Our target was a DUF448 domain-containing protein from Corynebacterium.

Target sequence: MRTCIATRQVLPEKVLLRCVASHRPDGTVVILPDPRRRSPGRGAWISPTVDAWETAVSRRAFSRALRVPADADPGPVRDYIGHIGRDHPRQAERTEH

Starting nanobody, numbered sequentially along the chain: EVQLVESGGGLVQPGGSLRLSCAASGRTDDIYLMGWFRQAPGKGRELVASIFHFGDITYYPDSVEGRFTISRDNAKRMVYLQMNSLRAEDTAVYYCAAKAYGRYRDGYDYWGQGTQVTVSS

Every structure and binding effect here was predicted from modelled interfaces, and none was measured.

We began with D56L, and the call was that predicted binding stayed flat. The binder's Asp56, in CDR2, had only grazed the target's Arg94, and leucine only grazed Arg36. With so little contact either way, the charge probably counted for little, and the starting sequence remained the working design.

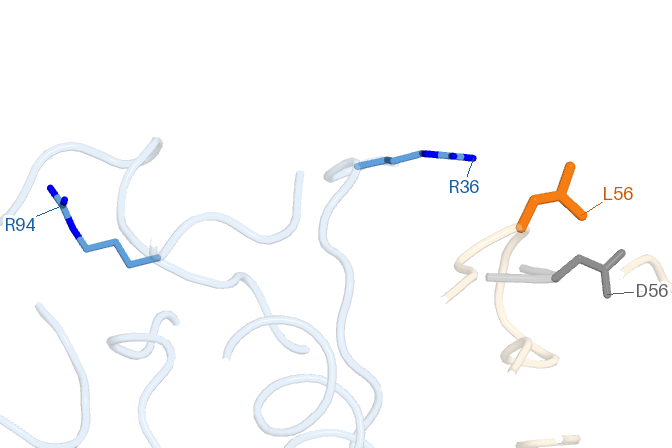
D56L is shown with target Arg36 and Arg94, with the old side chain gray, the new one orange and target residues blue. In every panel, a dashed line is a polar contact in that particular model; only those that persist from model to model count as bonds in the text.

The verdict on Y101R, in CDR3, was reduced predicted binding. The tyrosine had rested against the target's Arg24, Val30 and Pro76. Arginine instead formed a salt bridge with Asp26 and a hydrogen bond to Thr28, while the binder moved and its Asp29 and Asp30 lost their bonds to target Arg24. The new polar contacts apparently could not make up for those losses and the missing ring, so the tyrosine stayed.

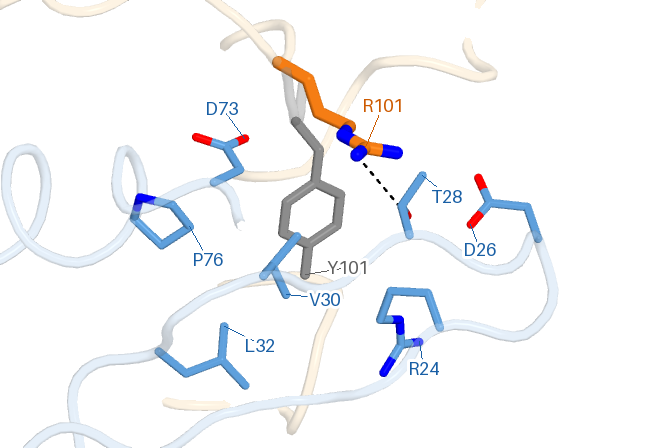
Y101R is shown with target Arg24, Asp26, Thr28, Val30 and Pro76.

Benchmarked against the working design, the I57L variant ranked about equally for predicted binding. The binder settled a little differently, but this CDR2 side chain still lay against the target's Pro35 and Tyr80. Either hydrophobic shape seemed to serve, and isoleucine was retained.

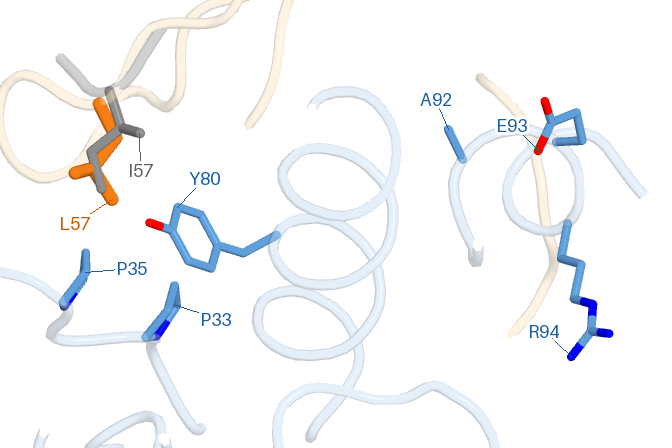
I57L is shown with target Pro35, Tyr80 and their neighbours.

For Y104G, the call was essentially no change in predicted binding. Glycine gave up the contact between this CDR3 tyrosine and the target's Asp73. Removing a whole ring at no evident cost suggested that it was contributing little in this design. The replacement was not carried forward.

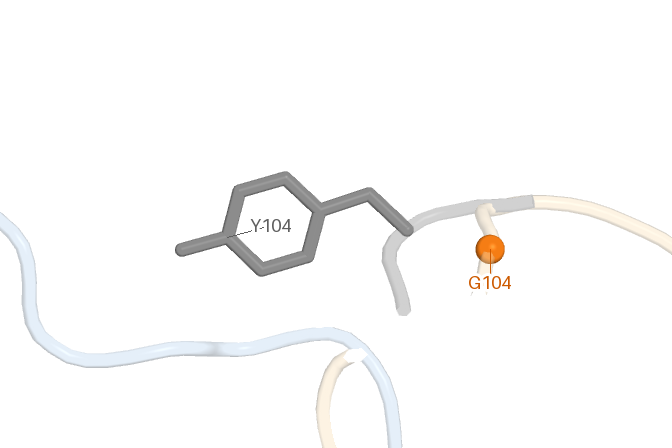
Y104G is shown with the old binder laid onto the new pose and no target residue near enough to draw.

The verdict on I57T together with Y108L was roughly unchanged predicted binding. The smaller Thr57 kept the target's Tyr80 but lost Pro35, and in CDR3, Leu108 lost the tyrosine's faint touch on target His83. The binder also shifted, bringing its Tyr104 against target Trp53. Gains and losses may have cancelled, and neither replacement was kept.

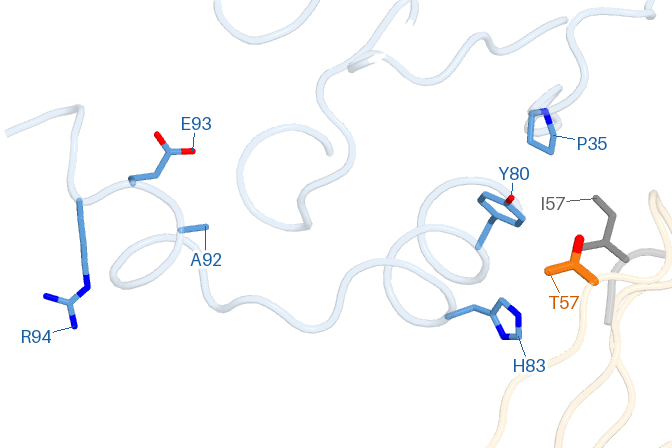
I57T is shown with target Pro35, Tyr80 and His83.

Set against the working design, L33T ranked far lower for predicted binding. The binder's Leu33, in CDR1, had leaned on the target's Asp79, and with threonine the complex could not be modelled reliably. There were thus no new contacts to inspect, though a shorter, more polar side chain may have left that space poorly filled. Leucine stayed.

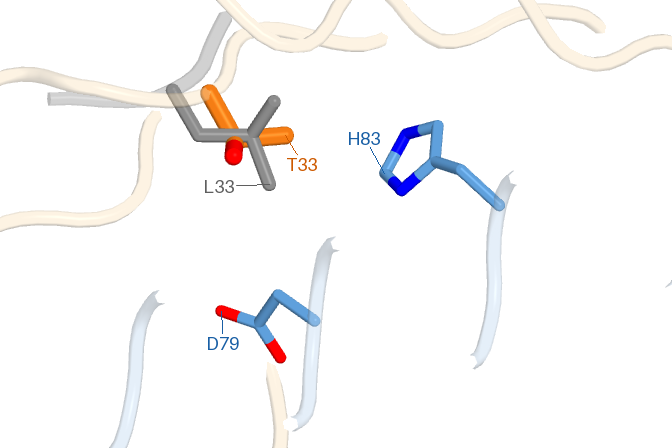
L33T is shown with target Asp79 and His83.

Then came Y59F, and the call was that predicted binding went up. This CDR2 tyrosine had contacted the target's His83. With the binder reseated, phenylalanine reached Tyr80 and Ile84 as well, along one face of a helix. Burying a hydroxyl without a partner is costly, so removing it plausibly let the ring settle into this largely nonpolar patch. The variant became the working design.

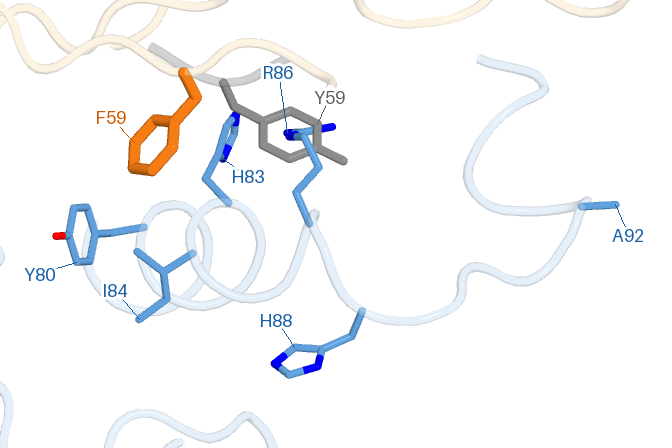
Y59F is shown with target Tyr80, His83 and Ile84.

The verdict on F52Y combined with F59Y was greatly reduced predicted binding, and no dependable pose emerged. In CDR2, Phe52 had sat against the target's Asp79, Tyr80 and His83, with Phe59 alongside. Because F59Y simply restored the starting residue, this variant differed from the start only at position 52. That pointed to the added hydroxyl there, perhaps for lack of room against the helix. Both phenylalanines stayed.

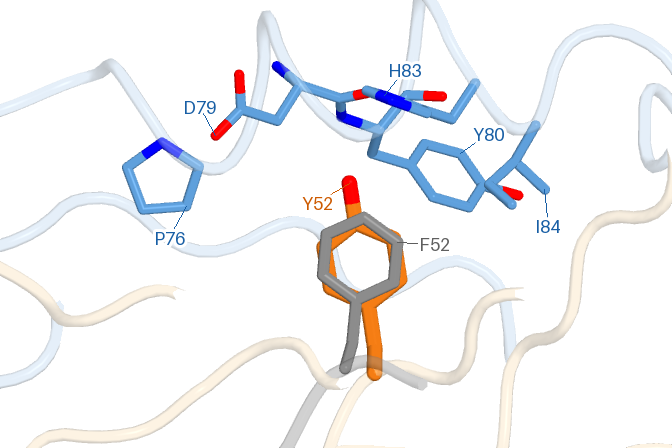
F52Y is shown with target Asp79, Tyr80, His83 and their neighbours.

Compared with the working design, D30F ranked higher for predicted binding. In CDR1, Asp30 had formed a salt bridge with the target's Arg24, but it also sat near the like charge of Asp26. Phenylalanine lay against both, and the binder's Asp29 took over the salt bridge. Its Tyr104 also gained contact with target Gly75 and Arg78. The replacement seemingly relieved a repulsion without sacrificing the attraction, and it was carried forward.

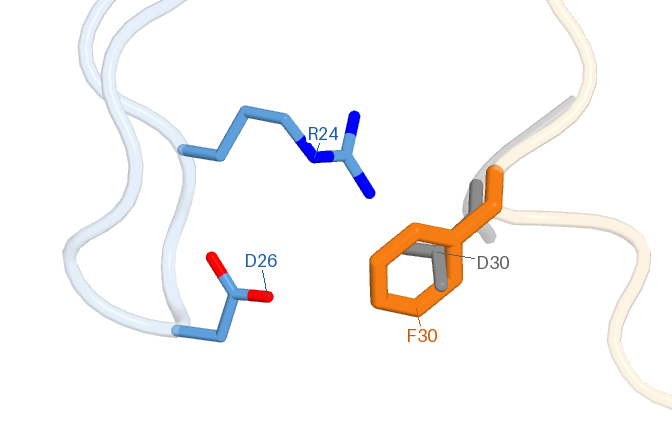
D30F is shown with target Arg24 and Asp26.

With F54D, the call was a steep fall in predicted binding. This CDR2 ring had nestled among the target's Leu32, Pro33 and Pro76, whereas aspartate made no lasting contact. The binder moved, and its Asp29 and Phe30 lost hold of target Arg24. A short, charged side chain was presumably a poor match for such a hydrophobic patch, and the replacement was dropped.

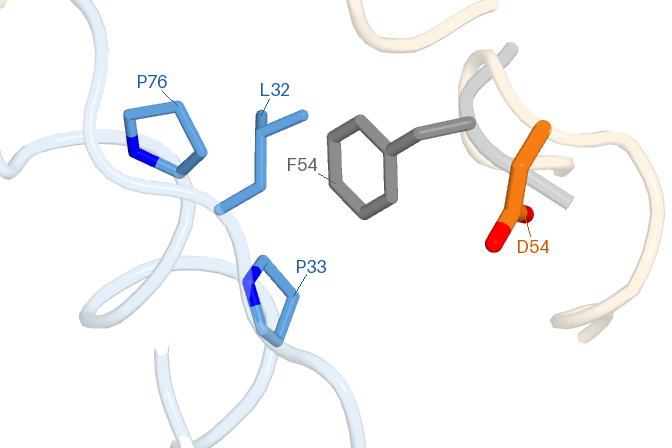
F54D is shown with target Leu32, Pro33 and Pro76.

The verdict on Y32F with S50T was weaker predicted binding. In CDR1, Phe32 still met the target's Pro76 and Asp79, but lacked the tyrosine's hydrogen bond to Asp79. In CDR2, Thr50 kept the serine's hydrogen bond to target His83 and added packing there. The binder shifted, and its Tyr104 also lost a hydrogen bond to Asp79. The missing hydroxyl was a reasonable suspect, but the two replacements could not be separated, and neither was adopted.

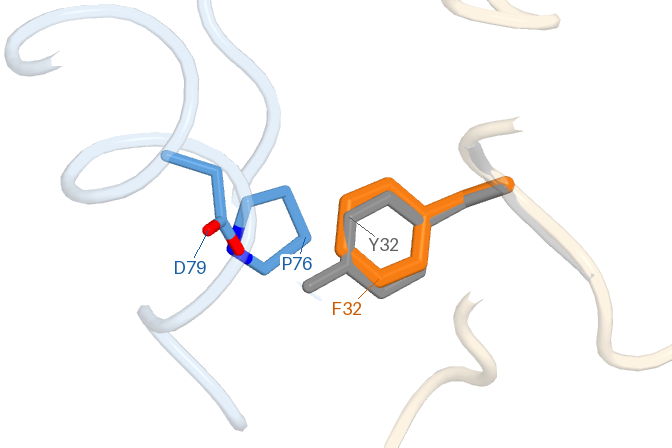
Y32F is shown with target Pro76 and Asp79, with the old binder laid onto the new pose.

Benchmarked against the working design, Y108W ranked lower for predicted binding. By this stage, the binder's Tyr108 made a backbone hydrogen bond to the target's Gln91. Tryptophan lost it and merely brushed His83, while the framework residues Leu47 and Trp111 came away from target Pro89 and Gln91. The larger ring may have disturbed how this stretch of the target lay against the binder. Tyrosine stayed.

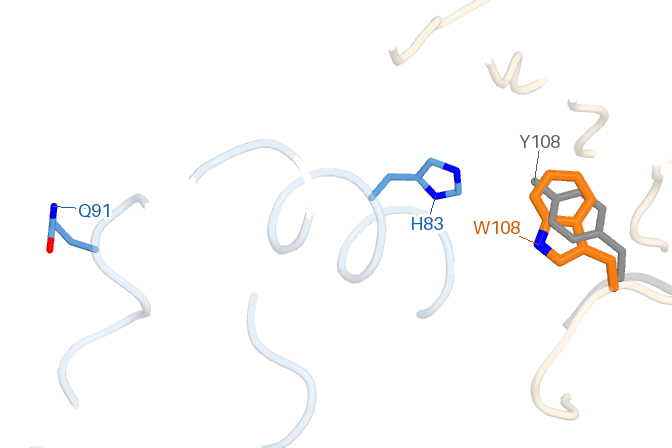
Y108W is shown with target His83 and Gln91.

For L33K, the call was that predicted binding dropped sharply. Lysine kept the leucine's contacts, now with both Asp79 and His83 of the target, and even added a salt bridge to Asp79. But the binder shifted, and its Lys99 lost its own salt bridge to that aspartate. The new lysine seems to have displaced an existing partner, and it was not kept. Taken with the threonine result, this suggested a need for nonpolar bulk here.

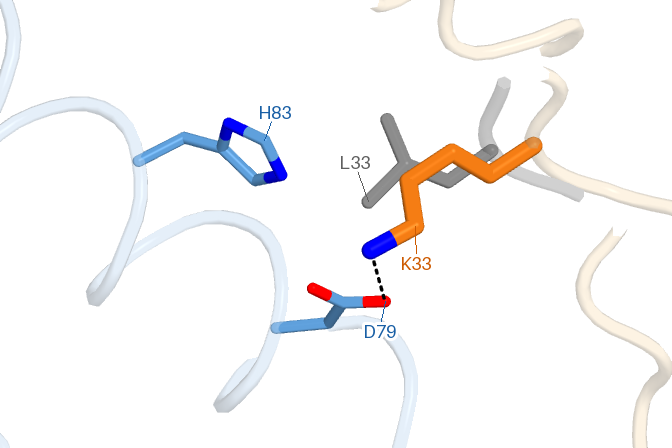
L33K is shown with target Asp79 and His83.

The verdict on K99H was much weaker predicted binding. This CDR3 lysine had lain along the target's Asp79 and paired with its charge. Histidine, shorter and mostly neutral, hardly reached it, and as the binder moved, its Tyr104 lost contacts with target Arg78 and Asp79. New contacts elsewhere did not compensate, suggesting that lysine's reach and charge both mattered. The working design stood.

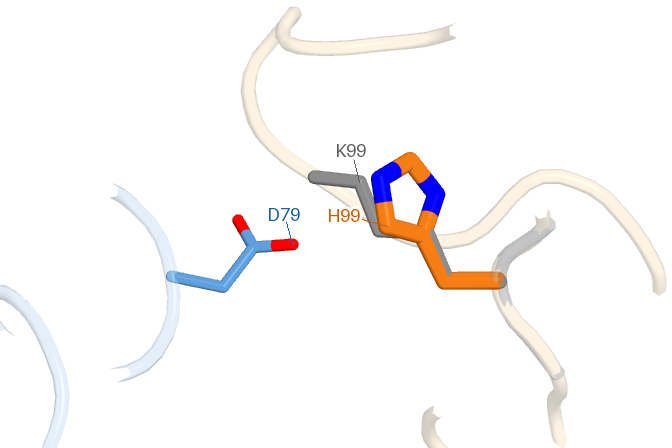
K99H is shown with target Asp79, with the old binder laid onto the new pose.

Next to the working design, F54M ranked far lower for predicted binding. Methionine retained the target's Pro33 but lost Leu32 and Pro76, and the binder's shift cost it contacts at Phe30, Leu33 and Tyr104. Since methionine and aspartate both fared badly, hydrophobicity alone was evidently insufficient. The patch seemed to need a broad, flat ring, so phenylalanine stayed.

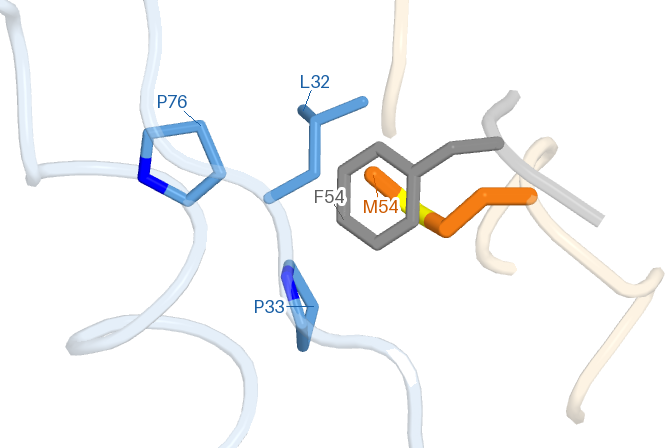
F54M is shown with target Leu32, Pro33 and Pro76.

For A100K together with Y104W, both in CDR3, the call was a rise in predicted binding. Neither alanine nor lysine at position 100 made steady contact with the target. Trp104 preserved the tyrosine's contacts with target Gly75 and Arg78, still hydrogen-bonded to Asp79, and also reached Trp53. Elsewhere, the binder's Tyr108 gained target Pro89, and its Leu47 moved from Pro89 to His88. The larger ring offered a plausible explanation, but neither replacement was tested alone. Both entered the working design.

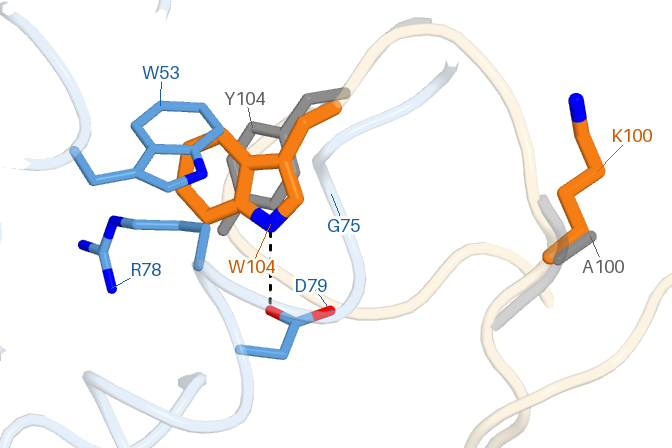
Y104W and A100K are shown with target Trp53, Gly75, Arg78 and Asp79.

The verdict on F30L was about the same predicted binding. Where phenylalanine had covered the target's Arg24 and Asp26, leucine only skimmed Arg24, and the repositioned binder lost contacts at Trp104 and Trp111. The contacts did not explain why this cost so little. The result did suggest that the earlier gain at position 30 owed more to removing aspartate than to adding a ring. Phenylalanine was retained.

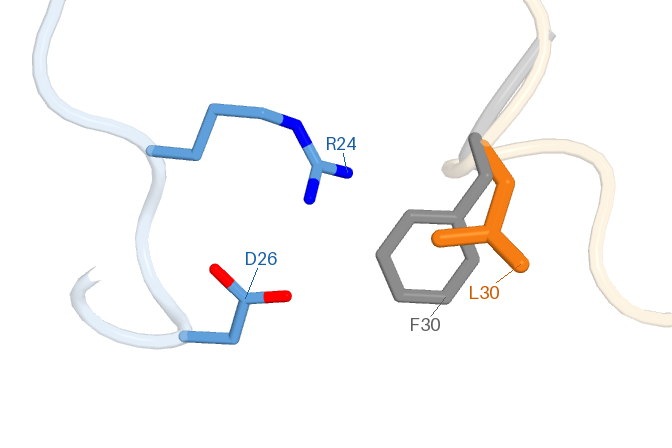
F30L is shown with target Arg24 and Asp26.

Against the working design, Y108G ranked far lower for predicted binding. The tyrosine had rested on the target's Pro89, with its backbone bonded to Gln91, and the glycine variant gave no trustworthy model of the complex. Glycine removes the side chain and may also have loosened CDR3. Leucine had been tolerated here, but alongside I57T and in an earlier design without those contacts. Tyrosine stayed.

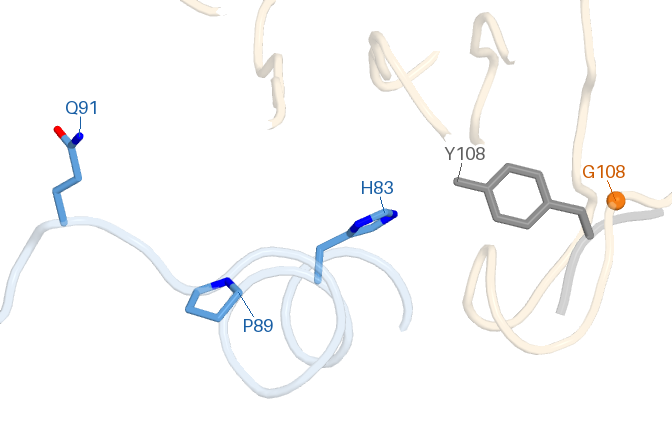
Y108G is shown with target His83, Pro89 and Gln91.

With Y32W, the call was a large drop in predicted binding. Tryptophan still lay against the target's Pro76 and Asp79 but made no hydrogen bond to Asp79, and the binder's Phe30 lost contact with target Arg24. The phenylalanine variant had lacked the same bond, which supported a role for the tyrosine's hydroxyl, though added bulk may also have hurt here. The replacement was set aside.

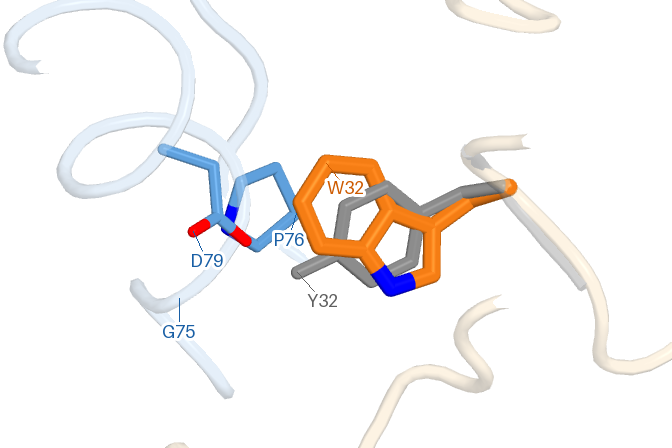
Y32W is shown with target Gly75, Pro76 and Asp79.

The best design overall therefore carried D30F, Y59F, A100K and Y104W. It ranked far above the start for predicted binding, with a confidently modelled interface.

Final sequence: EVQLVESGGGLVQPGGSLRLSCAASGRTDFIYLMGWFRQAPGKGRELVASIFHFGDITFYPDSVEGRFTISRDNAKRMVYLQMNSLRAEDTAVYYCAAKKYGRWRDGYDYWGQGTQVTVSS

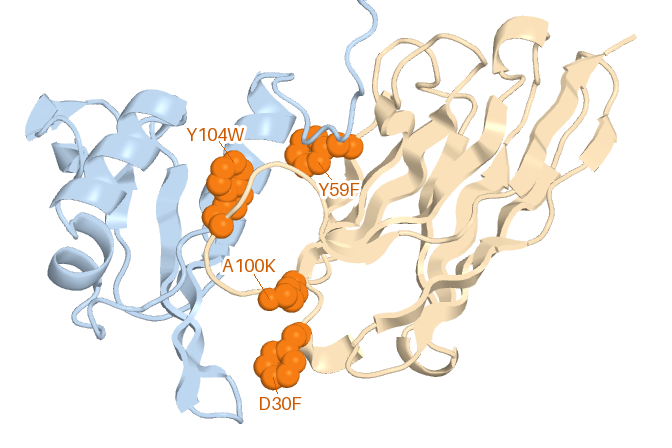
The whole final complex is shown with the target pale blue, the binder pale orange and the side chains that differ from the start as orange spheres.

So what did this target want? The predictions favored a binder built around the target's Asp79, with Lys99 supplying a salt bridge, Tyr32 a hydrogen bond and Leu33 nonpolar bulk. Around that centre they favored rings: Phe52 and Phe59 along the helix bearing target Tyr80 and His83, Phe54 over target Leu32, Pro33 and Pro76, and Tyr101 against target Arg24, Val30 and Pro76.

Toward the edges, they favored an uncharged, hydrophobic residue at binder position 30, near target Asp26, and tyrosine at 108, beside target Pro89 and Gln91. Tryptophan at 104 was favored in company with Lys100, while positions 56 and 57 tolerated the replacements tried.

The predictions argued against hydroxyls on the rings at 52 and 59, against giving up the ring at 54, and against tryptophan at 32 or 108. They also disfavored positive charges at 33 and 101, where each new salt bridge came at the expense of contacts the binder already had.